Target, a bacterial protein containing a transcription elongation factor GreA/GreB C-terminal domain: MDKRKVVERIQEYLAAELKAASTSSSPDAEQAAAELSRLQLMYRFLPIRELGAEDVVCPAALVELQFGAARAFYFIAPQGGGLITEVDGHPVQVLTPRSPIGEALMGRRVGDRVQVQTRGGVREYMVLSIR

Starting binder, a 120-residue nanobody: QVQLQESGGGLVQPGGSLRLSCAASGLSGRVIQESWYRQAPGKERELVATTYVAVNYTQYADSVKGRFTISRDNAKNTVSLQMNSLKPEDTAVYYCNLLAGSDDDLDDYWGQGTQVTVSS

Predicted starting complex, target first:
Amino acid sequence: MDKRKVVERIQEYLAAELKAASTSSSPDAEQAAAELSRLQLMYRFLPIRELGAEDVVCPAALVELQFGAARAFYFIAPQGGGLITEVDGHPVQVLTPRSPIGEALMGRRVGDRVQVQTRGGVREYMVLSIR
Amino acid sequence: QVQLQESGGGLVQPGGSLRLSCAASGLSGRVIQESWYRQAPGKERELVATTYVAVNYTQYADSVKGRFTISRDNAKNTVSLQMNSLKPEDTAVYYCNLLAGSDDDLDDYWGQGTQVTVSS
Repeated sequence: MDKRKVVERIQEYLAAELKAASTSSSPDAEQAAAELSRLQLMYRFLPIRELGAEDVVCPAALVELQFGAARAFYFIAPQGGGLITEVDGHPVQVLTPRSPIGEALMGRRVGDRVQVQTRGGVREYMVLSIR
Repeated sequence: QVQLQESGGGLVQPGGSLRLSCAASGLSGRVIQESWYRQAPGKERELVATTYVAVNYTQYADSVKGRFTISRDNAKNTVSLQMNSLKPEDTAVYYCNLLAGSDDDLDDYWGQGTQVTVSS
């Protein structure tokens, strides 16, 4: 999965949402458009570099996790947690470093087991890849 | 406080069907991903089915493919698991899981679980 394609798809989504919000005159649409414009700007100038086996989870990382039989792709970004796109038939979801899952992931390496406190006990994720 | 409540569990004979539902209250953000997990005695909790709200992606555990269907009712804001052709090995506590929220508040939420028992 190509990280630059992930960022491109997020930018495409934000541009479409901004266009939709901009064609409305409601006060809610104006506020949404302002937030979308701020996010769009952040993603345009987000530094993207290749990450590899010696790197850690950090902002602008694309992280693959395993939880039990489930696999998930997360893109770590300063803002926009909960944004989602699809690349190569797989969903990719944005986390911020300040969310509970994001906070637990920051600084982790490939092969690390990451524990997040949940209501049902401690959840364990395994970091499969960082890009 | 966010609370998830599962319903629809019970005792059923092999080959039978059950439909589980999950209702959420107290959510302040969007639901991003909806999942069902299960845990049998002495085993780790495992994913049964997951689906995303905004993209067309659904995944099932191999052991339930073709028998179970996860679905959403957007009008009721509930997620359901239709379980057909039930087998004794499907006996477990089934948990609803939602990934919900916005930005820094995005987090996992879990229900209390509902018992499904498949026995003759």

The site is largely made of target strands and loops. At the start, the binder's CDR2 rests on the target's I84 and P91, its framework reaches F67, A70, T118 and R123, and its acidic CDR3 meets G80–G82, T96, R98, P100 and Y125. Residues are numbered sequentially along each chain, not by an antibody scheme. All structures and binding effects here are computed, not measured.

## Variant 1: D108I

D108I, in CDR3, is predicted to impair binding severely. The aspartate hydrogen-bonds to the target's Y125, which an isoleucine side chain cannot do. That loss may matter, but the variant's placement is too uncertain to interpret. The starting design stays.

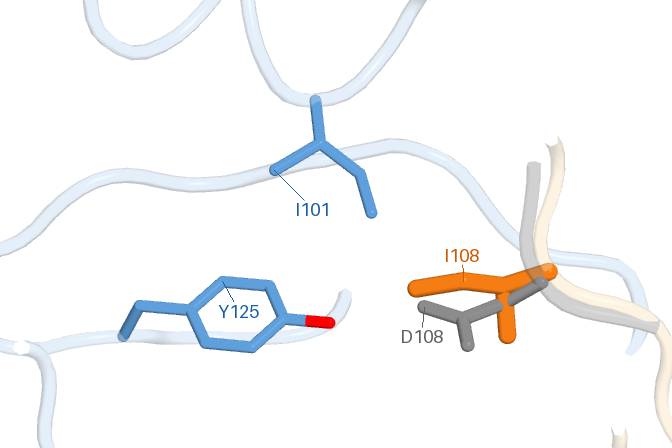
D108I, overlaid on the earlier pose near the target's I101 and Y125, with the old side chain gray, the new one orange and target residues blue. These views use one predicted model apiece and draw its polar contacts as dashes; the discussion ignores those that don't recur across predictions.

## Variant 2: Y57H

With Y57H, in CDR2, computed binding goes up. Histidine keeps the tyrosine's packing on the target's P91 and adds a hydrogen bond to E86, so the smaller ring may be better placed to reach that carboxylate. The binder's D108 also settles against the target's R123. H57 is carried forward.

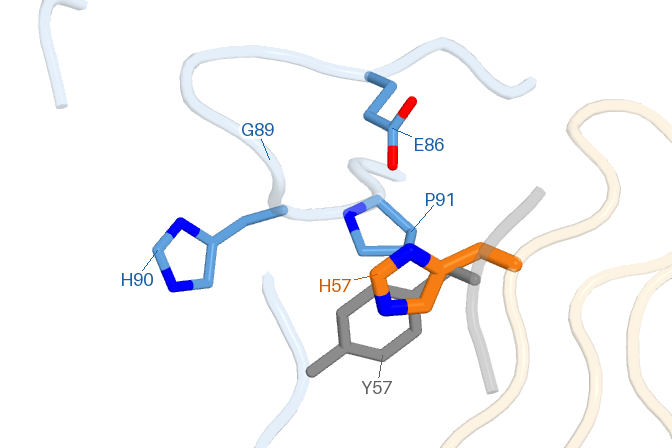
Y57H beside the target's E86, G89, H90 and P91.

## Variant 3: S102T

S102T, in CDR3, leaves the ranking essentially unchanged. Both side chains only graze the target's G81, so the added methyl group seems to have little to do. S102 stays.

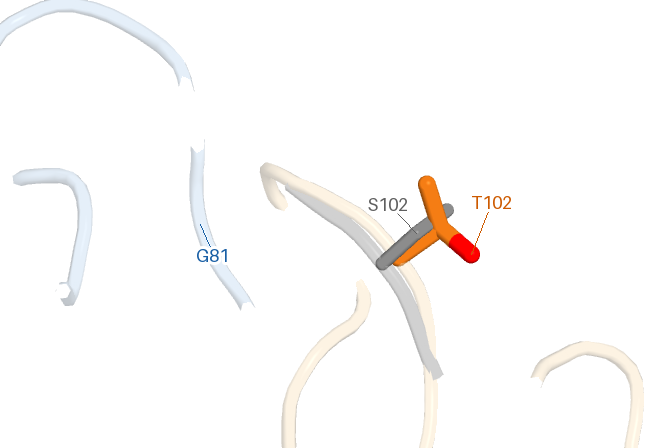
S102T near the target's G81.

## Variant 4: I32T

I32T, in CDR1, comes out ahead in the prediction. In the best design so far, isoleucine lies against the target's G82. Threonine keeps that contact, reaches I84 and hydrogen-bonds to Q93, suggesting that a small, partly polar residue suits this mixed surface. The binder's A54 also meets I84, while its Q33 and Y52 let go of Q93. T32 is kept.

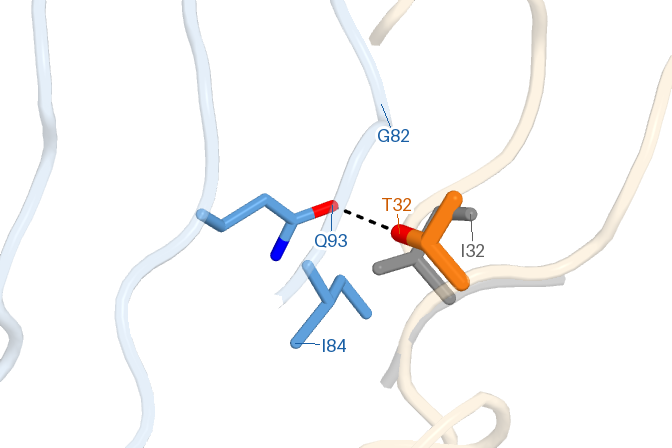
I32T with the target's G82, I84 and Q93.

## Variant 5: D107S

D107S, in CDR3, ranks about level with the best design so far. Serine sits against the target's P100 as aspartate does, so the charge appears dispensable in this pose. The framework gains hydrogen bonds to the target's T118 and G120 but loses contact with A70. D107 remains.

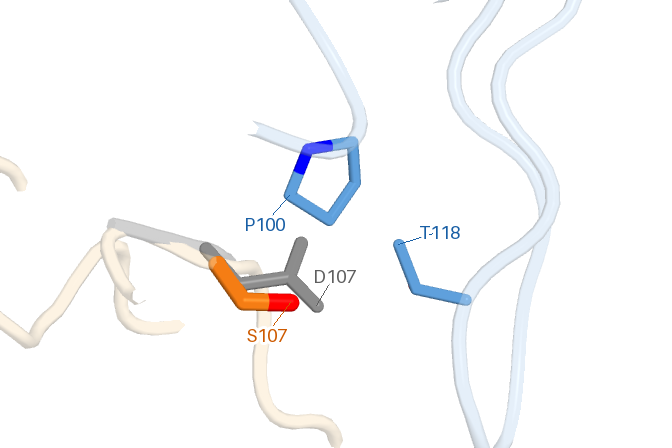
D107S near the target's P100 and T118.

## Variant 6: L106Y

L106Y, in CDR3, makes little difference to computed binding. Leucine touches the target's G82, while the larger tyrosine also covers G81 and L95 and hydrogen-bonds to Q93. Among other changes, the binder's T32 leaves G82 and its H57 loses the bond to E86, so gains and losses may cancel. L106 stays.

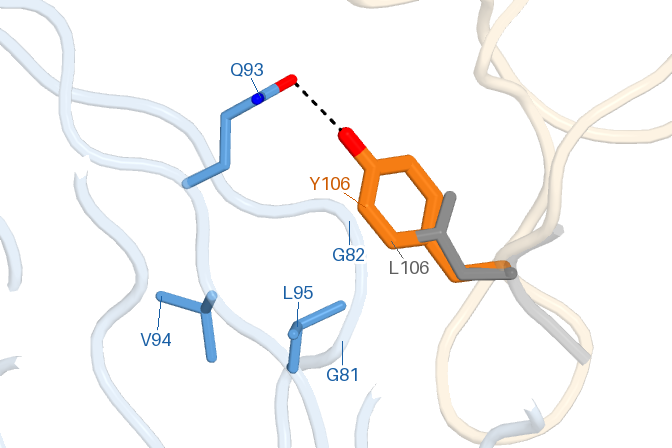
L106Y among the target's G81, G82, Q93 and L95.

## Variant 7: D103T

D103T, in CDR3, ranks far worse. The aspartate hydrogen-bonds to the target's backbone at G80 and G81, and its own backbone pairs with G81. Threonine makes no lasting contact, and the binder's A54 and V55 come off the target's I84. Glycines leave their backbone accessible to a carboxylate, so D103 plausibly anchors this pose. It is retained.

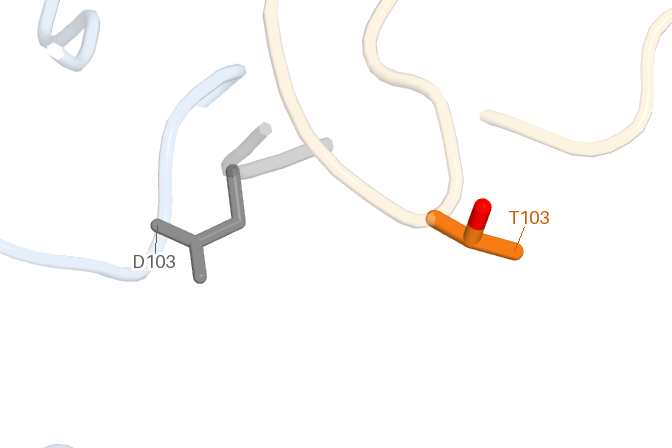
D103T, with the old binder overlaid on the new pose and no target residue close enough to show.

## Variant 8: Y52W

Y52W, in CDR2, is predicted to improve binding. Tyrosine rests on the target's I84 and P91, whereas tryptophan spans F67, A72 and P91. Its broader ring probably covers this nonpolar patch more fully. The binder's L47 replaces Y37 against F67, and its Q59 engages the target's A70 and the backbone of R71. W52 joins the best design so far.

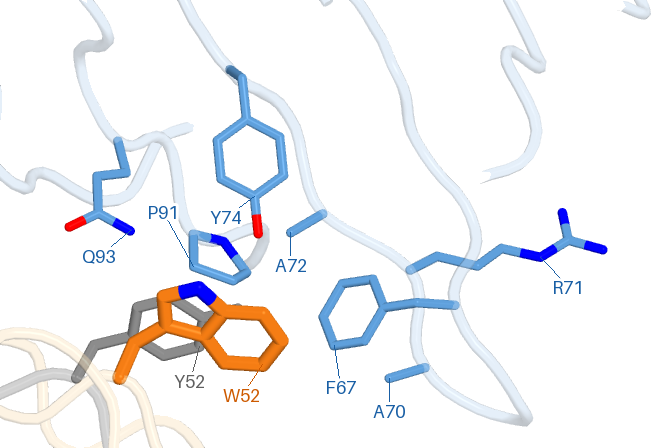
Y52W with target residues including F67, A72 and P91.

## Variant 9: Q59S+L99F

Under Q59S+L99F, computed binding goes down. In CDR2, serine still touches the target's A70 but loses the longer glutamine's hydrogen bond to the R71 backbone. In CDR3, leucine only brushes the target's Q93 and I101, while phenylalanine presses against I101 and R123. The binder also loses W52's contact with F67 and W110's hydrogen bond to T118. Either substitution could be responsible, and neither is kept.

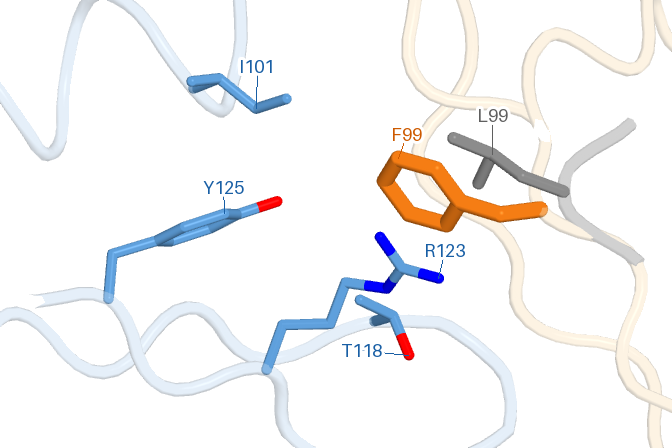
L99F near the target's I101, T118, R123 and Y125, with the old binder overlaid on the new pose.

## Variant 10: L99D+D105S

The CDR3 pair L99D+D105S ranks higher. Where leucine scarcely reaches the target, D99 forms a salt bridge with its R123. Position 105 has no stable contact before or after. The pose also shifts: the binder's W52 meets the target's I84, its D104 meets L95 and S99, and its T32 loses G82, I84 and Q93.

The salt bridge is an appealing explanation, but removing the charge at 105 could also reshape the loop, and neither substitution is tested alone. Both are carried forward.

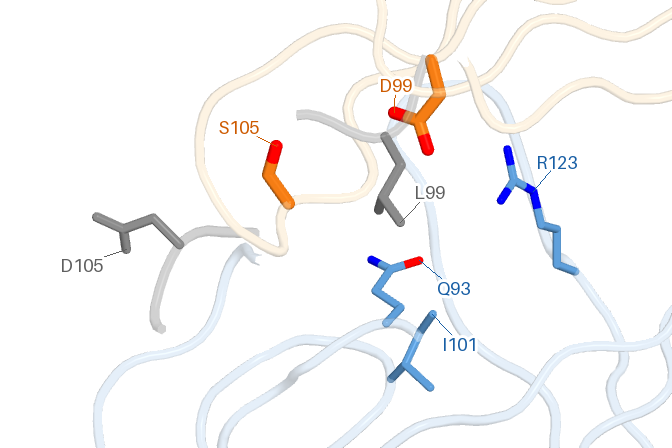
L99D+D105S, with the target's Q93, I101 and R123.

## Variant 11: S102T

In the shifted pose, S102T has no appreciable effect on the prediction. Neither residue holds a contact with the target, and the binder's D104 leaves the target's L95 at no evident cost. S102 again stays.

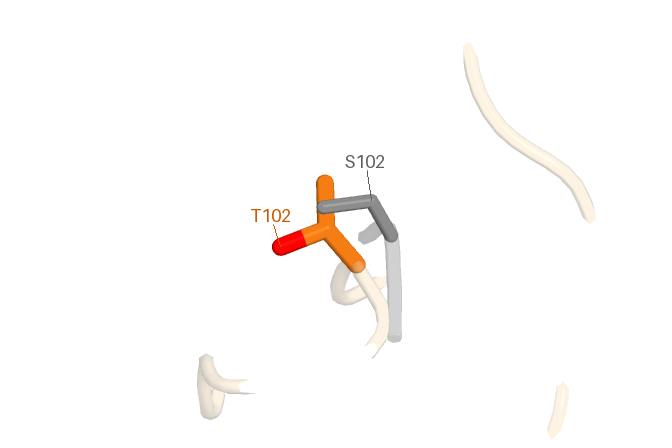
S102T, with no target residue near enough to draw.

## Variant 12: V55P+H57Y

V55P+H57Y, both in CDR2, comes out behind in the prediction. Valine lies along the target's I84, T85 and E86, while proline touches E86 and P91. Tyrosine keeps P91 but trades histidine's hydrogen bond to E86 for one to the target's H90. The binder's W52 and A54 lose F67 and I84, respectively.

Variant 2 also favors histidine over tyrosine, but proline's rigid backbone could contribute here too. Both substitutions are dropped.

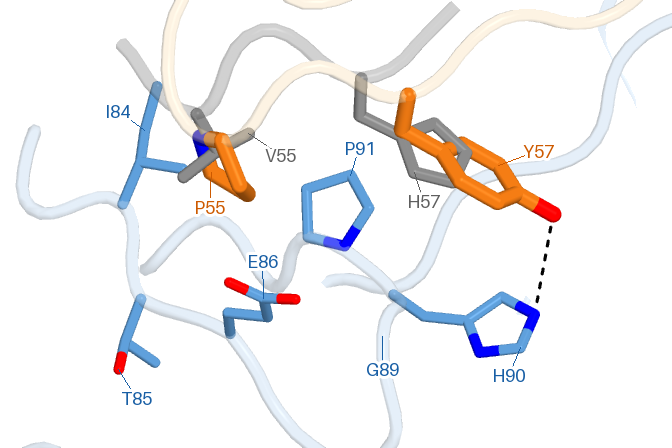
V55P+H57Y with target residues including I84, E86, H90 and P91.

## Variant 13: L106Y

On the current design, L106Y ranks lower. Leucine now nestles among the target's P100, I101, V116 and T118, with a backbone hydrogen bond to R119. Tyrosine retains only P100 and I101. The same substitution is neutral in variant 6, where the residue faces G82, so this new setting probably leaves less room for a long, flat ring. L106 is retained.

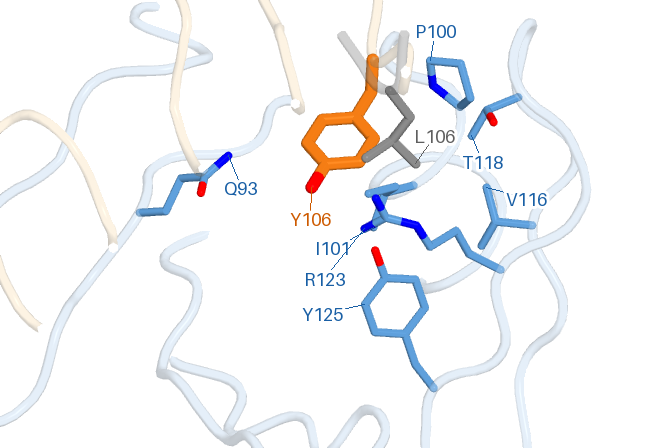
L106Y among target residues including P100, I101, V116 and T118.

## Variant 14: D108I

D108I now leaves computed binding about the same. Aspartate hydrogen-bonds to the target's T118 and the R119 and G120 backbone, and forms a salt bridge with R123. Isoleucine instead lies against I101, V116, T118 and R123 as the pose shifts again.

Nonpolar packing may offset the lost polar bonds, and the binder's D99, absent in variant 1, may help the design tolerate the change. A substitution's effect can thus depend heavily on its background. D108 stays.

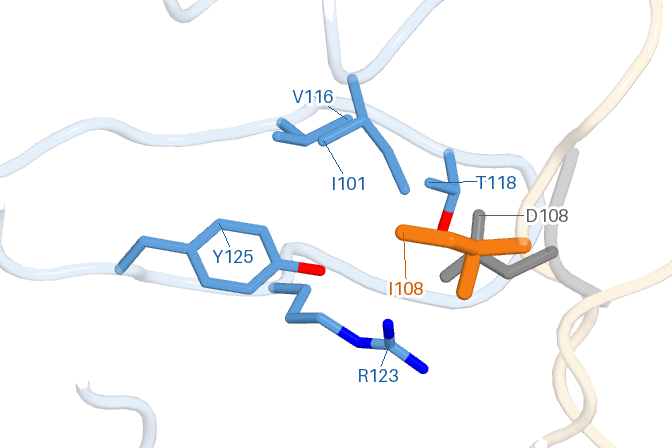
D108I near the target's I101, V116, T118 and R123, with the old binder overlaid on the new pose.

## Variant 15: V55I

V55I, in CDR2, ends roughly even in the prediction. Isoleucine keeps valine's contacts with the target's I84, T85 and E86 and adds P91, while the binder's A54 loses I84. The extra carbon seems merely to redistribute the packing, and V55 remains.

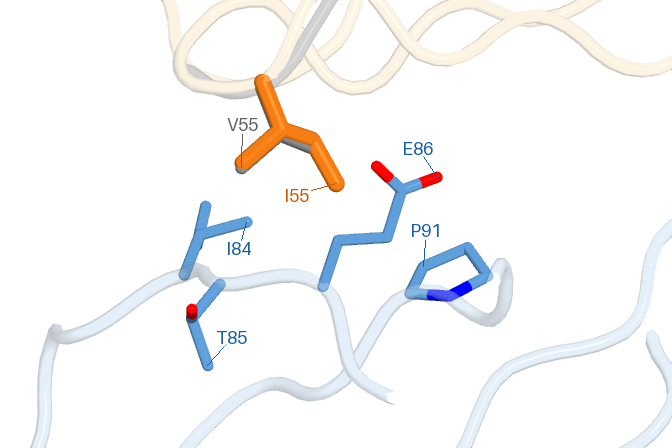
V55I along the target's I84, T85, E86 and P91.

## The resulting design

The best design overall is variant 10, carrying I32T+Y52W+Y57H+L99D+D105S. It ranks far better than the start, and its interface is predicted with confidence.

Final sequence: QVQLQESGGGLVQPGGSLRLSCAASGLSGRVTQESWYRQAPGKERELVATTWVAVNHTQYADSVKGRFTISRDNAKNTVSLQMNSLKPEDTAVYYCNLDAGSDDSLDDYWGQGTQVTVSS

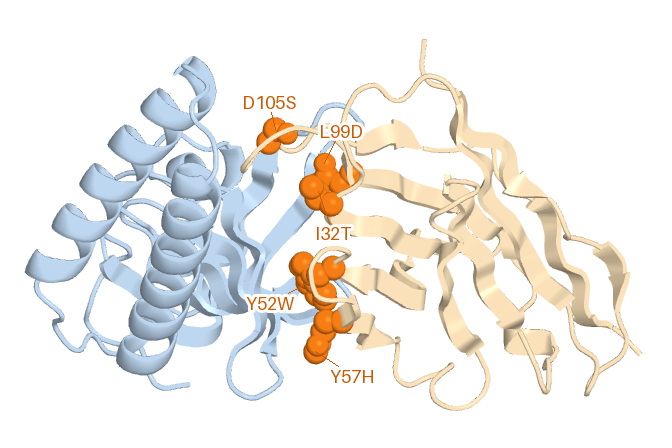
The final complex, with the target pale blue, the binder pale orange and side chains that differ from the start as orange spheres.

## What this target wants

On the CDR2 side, the predictions favor a broad aromatic at binder position 52 over the target's F67, A72, I84 and P91, valine or isoleucine at 55, and histidine at 57 within reach of E86. The binder's Q59 adds a hydrogen bond to the target's backbone.

In CDR3, they favor leucine at 106 against the target's P100, I101, V116 and T118. The final design also sets D99 and D108 against the target's R123, and D107 against R119, although isoleucine serves about as well at 108 in this background. Binder residues T32 and D103 are favored in the earlier pose, but neither is a steady contact in the final one.

The predictions argue against tyrosine at 106 in the final pose, D103T or D108I in the earlier pose, and the pairs Q59S+L99F and V55P+H57Y. Adding a methyl group at 102 or 55 brings no computed gain.